Mutating a Minibinder Against a Helix-Turn-Helix Protein

The target was a helix-turn-helix domain-containing protein, modelled with this sequence: MAATVTAPNDSYLALIREFPLRPLRSEDDLDAAIAMIDRIRARKDRGEQENDYLEVLAGLVETYEAEAYPIPDLDPVAMLRFLIEQHAVTQSQLSEQTGLAMATISEILNGKRGISEKARKTLAKRFNVAPSLFT

The starting design was a helical minibinder of 87 residues: SKLEEKLLGTQLRKLMRKVRKAKEGEVKEIREEIKEFLDEVQEKIGNSEVEQLMKIVPKQKTLESLYMLLQFLRFVIPRVFAEMEKQ

Here is the predicted structure of the unmutated complex.
């Protein structure tokens, strides 16, 4: 008998036997890992052992995704256009509501002017979002 | 919790990959999946900003707008979890 006074309980080891925590090396590995995550996270009475397993497995998925599916940087002008559209405001209304000149808003949206730190904070306040959204 | 945020991040990235591979005929199906995702987020967090985002989903008619919504969610989810920890 191993001297494992603090050995993991049956639940954690059962998960390891069912789907070992190994580096993911293929799309099939990724799909299987995500399916395993979905099945376990849906459990109503998850304990510490299931949570530990999930945390490690989700980390392995994240590592694979970072290499295989890098997310493109956010385009701050595209994000501003999206927010304007979702809030159904005209450029004139946005100018009045923010104090930004109409020409400034137009030039930002047309790519002729960058979004200054002051403009980022002002727009973030108007749309109730973090200023980093426009960086 | 950090684990719940990580698990939602995994689901979000899965949706982002689906949108990048999708065809225009799949827009309705993807909208429903995003709605289901946001229902799960709202169940776990219960936040007014998430509730407002749920109102935006039906307005998205193109793959491009759905991808922008998912990009927006990448910033919202961590902030909401950070606010929850302060409470």

The site had two main regions. In one, the binder's first helix lay along the target's nonpolar I34, L54 and A58 and paired with its charged D38, R41, R46 and E65. In the other, the binder's fourth helix met the target's I71, L74, M79, F82, L83, V129 and L133, while its third helix reached target Q86.

Every structure, and every gain, loss or neutral effect described here, was a computational estimate rather than a measurement. Each candidate carried one mutation in the binder and was compared with the reference, the best design up to that point.

The first candidate, P78→R in the fourth helix, ranked better than the starting design. Neither side chain made a steady contact with the target, so direct contacts did not explain the gain. Proline lacks the backbone NH needed for helical hydrogen bonding, and replacing it may have let the helix settle differently. Elsewhere, binder E49 gained contacts with target V129 and the backbone of A130, and binder K6 with target E55, although the salt bridge from binder E4 to target R46 and some packing along the first helix were lost. This candidate became the reference, and R78 was carried forward.

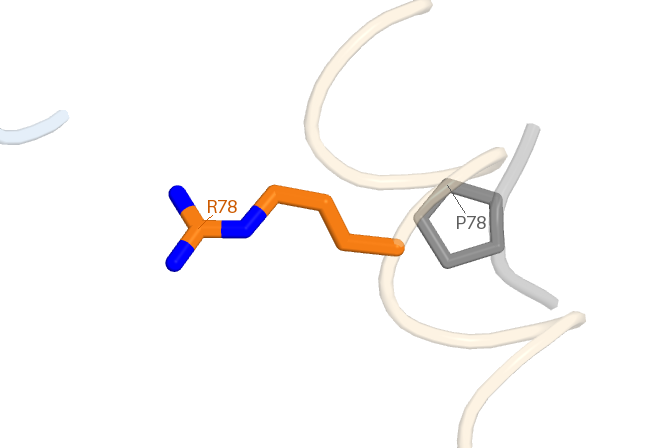
P78→R, with no target residue near enough to draw; in the close-ups, the old side chain is gray, the new one orange and target residues blue. Each close-up shows one of several predicted models, with close polar atoms joined by dashes; the text follows the consensus of the predictions, so the two can differ.

Predicted affinity fell with Q71→Y, also in the fourth helix. The glutamine had rested against target L74 and formed a hydrogen bond with the backbone of target P72. Tyrosine gave up that bond and spread across the target's I71, L74, M79 and L133, while binder E49 lost its hold on target V129 and A130. The large ring may have shifted the binder as it made room for itself, so that added local contact came at a cost elsewhere.

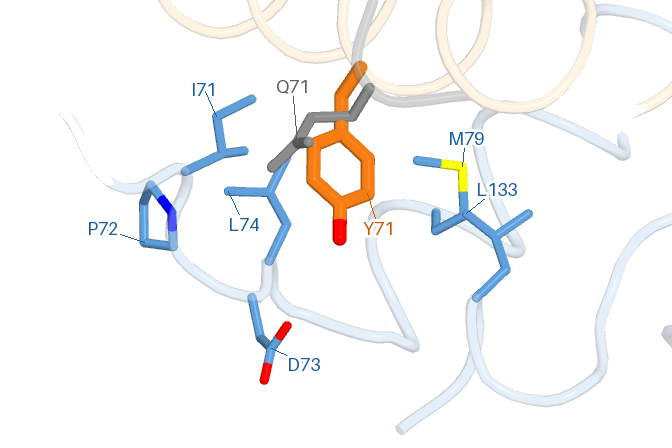
Q71→Y with target I71, P72, D73, L74, M79 and L133.

K6→M, in the first helix, left the ranking about the same. Lysine had lain against target E55 and A58 and formed a salt bridge with target E62. Methionine touched the same residues without the charge, and binder K2 picked up a salt bridge with target E55. A long side chain seemed sufficient here, although the new charge pair may have offset the lost one. The reference kept K6.

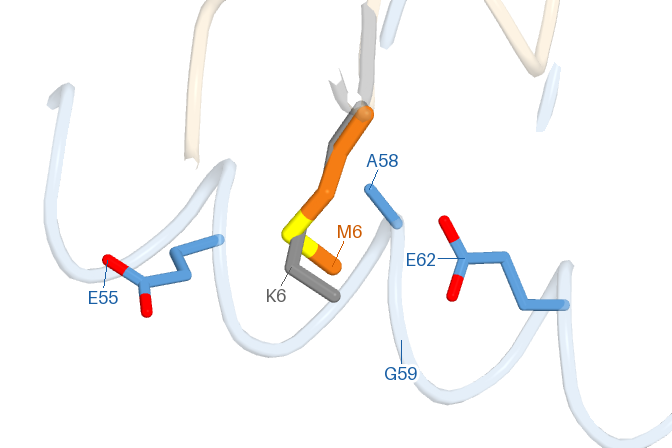
K6→M with target E55, A58, G59 and E62.

The calculation disfavored F72→I. From the fourth helix, the phenylalanine had reached the target's M79, V129 and L133. Isoleucine kept M79 and touched F82, but no longer reached V129 or L133. Both side chains are hydrophobic, so the loss probably reflected size and shape: a short, branched residue could not span the surface that the flat ring had covered.

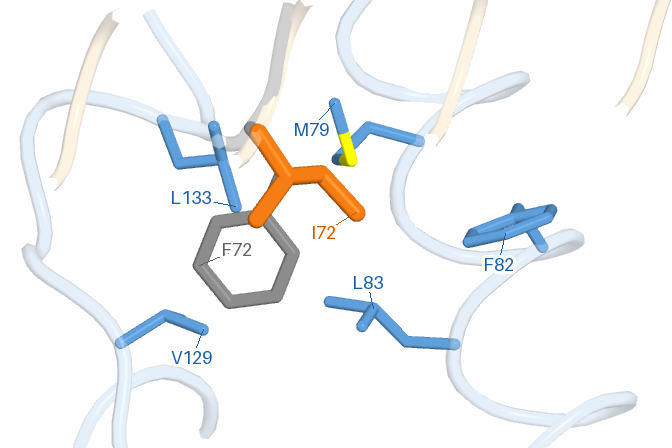
F72→I with target M79, F82, L83, V129 and L133.

E49→M, in the third helix, gave a predicted loss. Glutamate had packed against target V129 and accepted a hydrogen bond from the backbone of target A130. Methionine retained V129 and added target L133, but could not replace the polar interaction. The fourth helix also rearranged its contacts, with binder F72 leaving target V129 and binder M68 leaving target M79. Despite its nonpolar neighbors, position 49 appeared to be better served by a good hydrogen-bond acceptor.

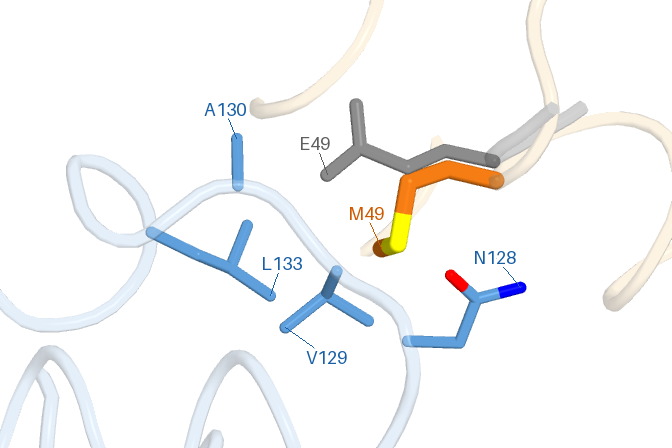
E49→M with target N128, V129, A130 and L133.

Another third-helix mutation, I56→N, was expected to hurt binding. Isoleucine had packed against target Q86, and asparagine kept that contact while adding a hydrogen bond to it. However, the bonds from binder E49 and Q52 to the target backbone at A130 and F127 disappeared. A polar side chain must give up water to bond at an interface, and asparagine is also a poor helix former. Either cost could have outweighed the new bond.

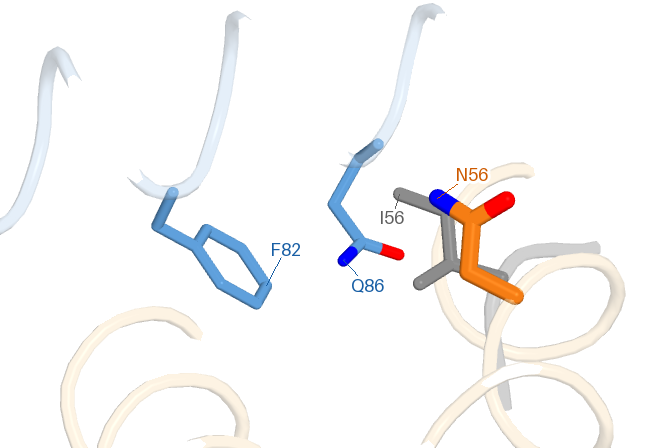
I56→N with target F82 and Q86.

Y67→A, in the fourth helix, made no appreciable difference to predicted affinity. The tyrosine had only grazed target I71 and P72, and alanine made no lasting contact. The ring evidently contributed little, despite its size and its closeness to the target. The reference was unchanged.

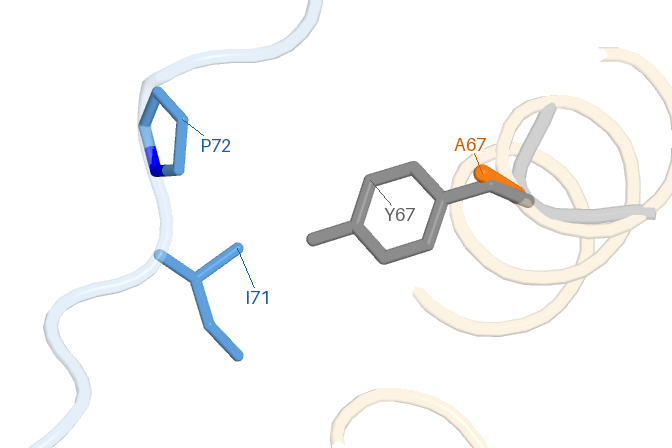
Y67→A with target I71 and P72.

The candidate carrying L7→V ranked level with the reference. Leucine had packed against target L54 from the first helix. Valine preserved this contact and also touched target R41, as did binder Q11. A somewhat smaller branched side chain thus seemed able to do the same work, but it offered no advantage and was not adopted.

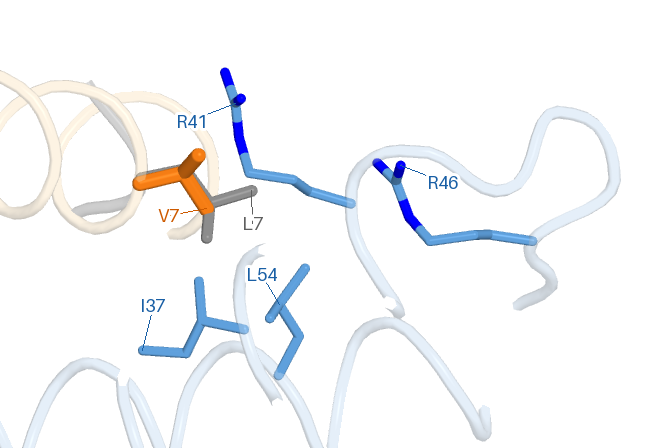
L7→V with target I37, R41, R46 and L54.

In the second helix, E40→D was neutral in the calculation. Glutamate had formed a salt bridge with target R41. Aspartate, with the same charge but one methylene group less, made no steady contact. That the bridge could be lost without penalty suggested it was worth little, as is often true of charge pairs that compete with water.

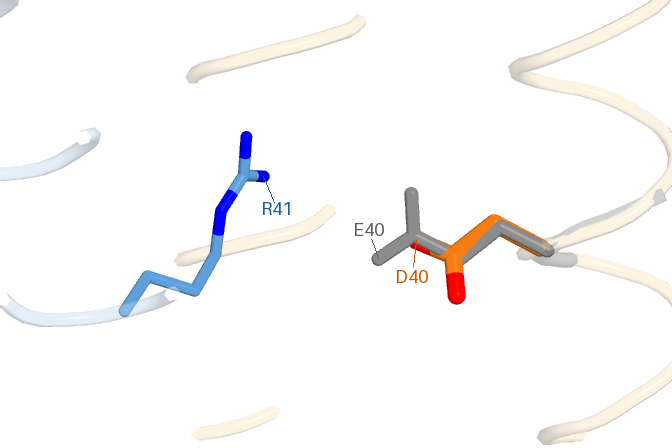
E40→D with target R41.

Predicted affinity held steady with T10→V, in the first helix. Threonine had sat at the limit of contact with target I34, I37, A58 and V61. Valine, which has a methyl group in place of the hydroxyl, packed against I34, I37 and A58. The chemistry suited this nonpolar patch, but the closer fit did not improve the ranking, and T10 remained.

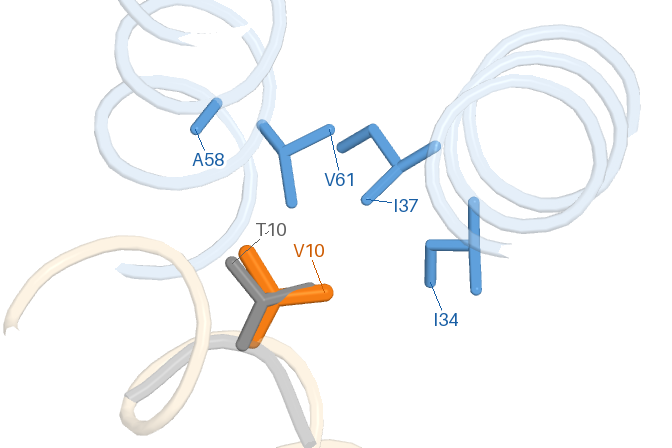
T10→V with target I34, I37, A58 and V61.

L7→A ranked worse than the reference. Alanine touched target R41 but lost the contact that leucine had made with target L54. The earlier valine candidate made this result easier to interpret: valine also touched R41, yet still reached L54 and carried no penalty. Position 7 therefore appeared to need enough hydrophobic bulk to cover L54.

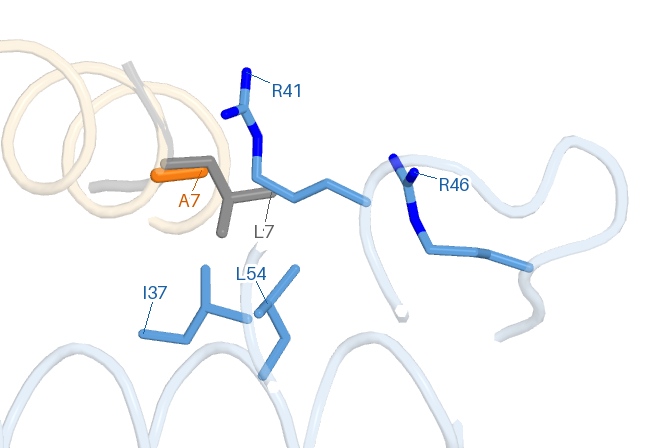
L7→A with target I37, R41, R46 and L54.

The calculation showed no clear preference for or against K14→R, in the first helix. Lysine had packed against target I34 and formed a salt bridge with target D38. Arginine kept the bridge, lost the packing and brought its positive charge close to that of target R41, while binder Q11 gained contact with R41. These changes may have balanced out, or mattered little while the pairing with D38 survived. Lysine was retained.

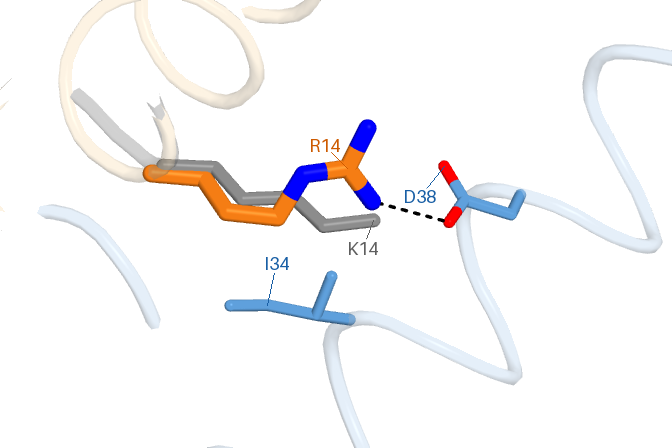
K14→R with target I34 and D38.

F72→A brought a predicted loss. Of the phenylalanine's partners on the target, alanine kept M79 and lost V129 and L133, and the hydrogen bond from binder Q52 to the backbone of target F127 also disappeared. Isoleucine had left the same partners and had likewise been disfavored. Together, these candidates pointed to the ring's reach across the hydrophobic surface as its important property.

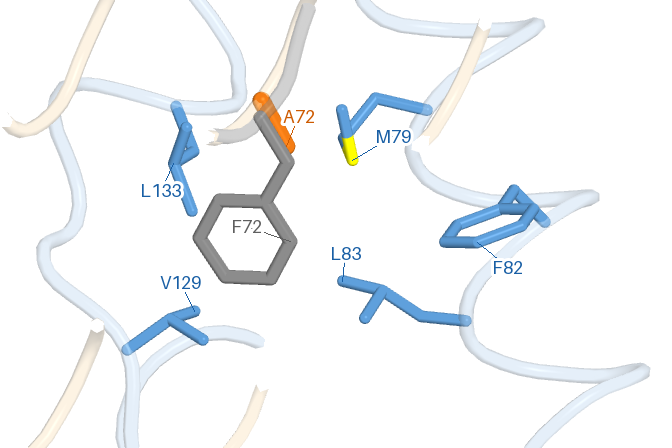
F72→A with target M79, F82, L83, V129 and L133.

Q71→D was expected neither to help nor to hurt. Aspartate stayed against target L74 but lacked the glutamine's hydrogen bond to the backbone of target P72, and binder R13 lost contact with target E62. The bond to P72 thus seemed dispensable, which made its loss an unlikely explanation for the earlier tyrosine result.

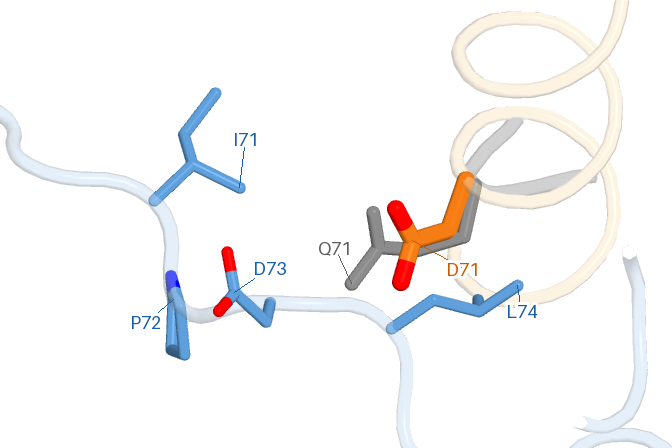
Q71→D with target I71, P72, D73 and L74.

With Q71→M, the ranking was essentially unchanged. Methionine also gave up the bond to target P72, and it packed against target I71 and L74. Position 71 had now accepted an amide, an acid and a flexible nonpolar chain. Only tyrosine, which extended to target M79 and L133, had been disfavored, suggesting a limit on bulk more than on polarity. The reference kept its glutamine.

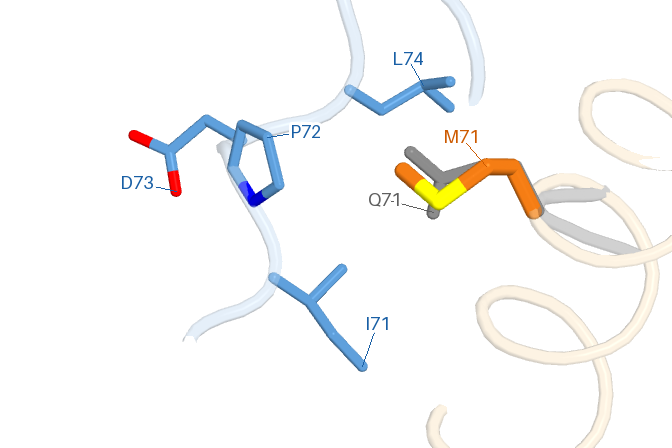
Q71→M with target I71, P72, D73 and L74.

I56→L produced neither a predicted gain nor a loss. Leucine packed against target Q86 just as isoleucine had, with no changes elsewhere. Set beside the asparagine result, this suggested that position 56 suited an aliphatic side chain, whatever its branching, even though the partner was a polar residue. I56 stayed in place.

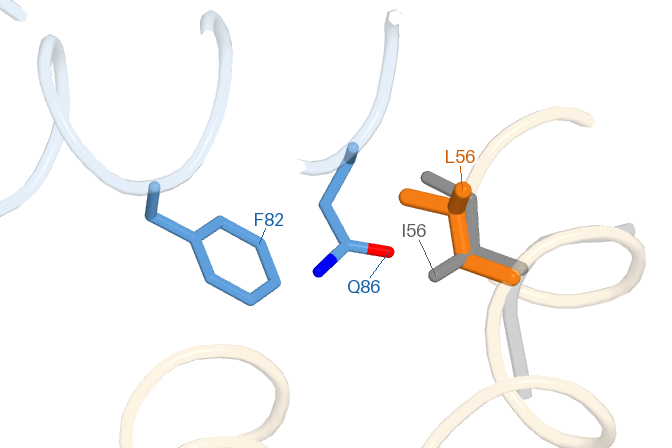
I56→L with target F82 and Q86.

Predicted affinity rose with F75→A, in the fourth helix. The phenylalanine had packed against target S132 and L133, whereas alanine only brushed L133. The reduced contact did not itself explain the gain. One possibility was that the ring had crowded this part of the site, and that removing it let the neighboring residues seat more comfortably. This candidate became the reference, with A75 joining R78.

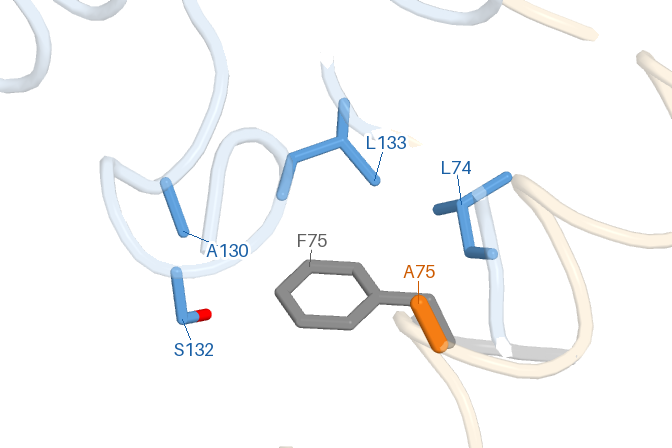
F75→A with target L74, A130, S132 and L133.

The best design overall combined P78→R and F75→A. It ranked better than the starting design, and its interface was predicted with confidence. Its sequence was: SKLEEKLLGTQLRKLMRKVRKAKEGEVKEIREEIKEFLDEVQEKIGNSEVEQLMKIVPKQKTLESLYMLLQFLRAVIRRVFAEMEKQ

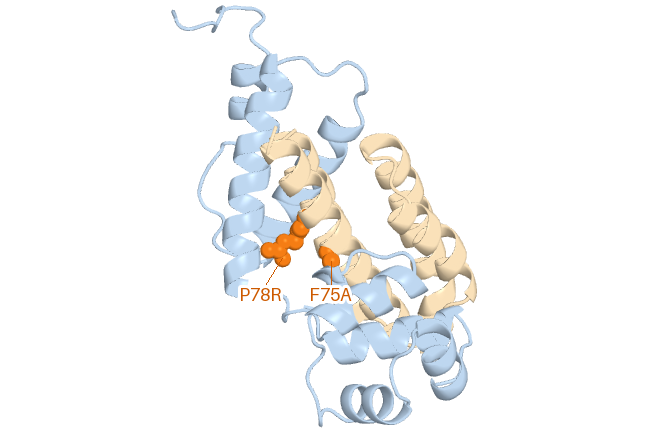
The final complex, with the target in pale blue, the binder in pale orange and the side chains that differ from the start as orange spheres.

Taken together, the predictions favored a binder that covered the target's hydrophobic surfaces with side chains of suitable size. The clearest preference was for the aromatic ring of binder F72, which in the final model lay against target M79, L83, V129 and L133. Binder position 7 needed leucine or valine to reach target L54, position 56 suited isoleucine or leucine against target Q86, and position 49 favored glutamate, bonded to the backbone of target A130. Further along the fourth helix, alanine was preferred to phenylalanine at 75 and arginine to proline at 78.

The final model also retained binder L3 against target L54, binder M68 against target A78, M79 and F82, and binder R13 and R17 paired with target E65, although none of these positions was varied. Binder K14 paired with target D38, a role that arginine could also fill. Binder positions 6, 10, 40 and 67 tolerated the substitutions tried, as did 71 apart from tyrosine. The changes to avoid, according to the predictions, were shrinking F72, cutting L7 back to alanine, placing asparagine at 56, exchanging the hydrogen bond of E49 for nonpolar contact, and putting a bulky ring at 71 or 75.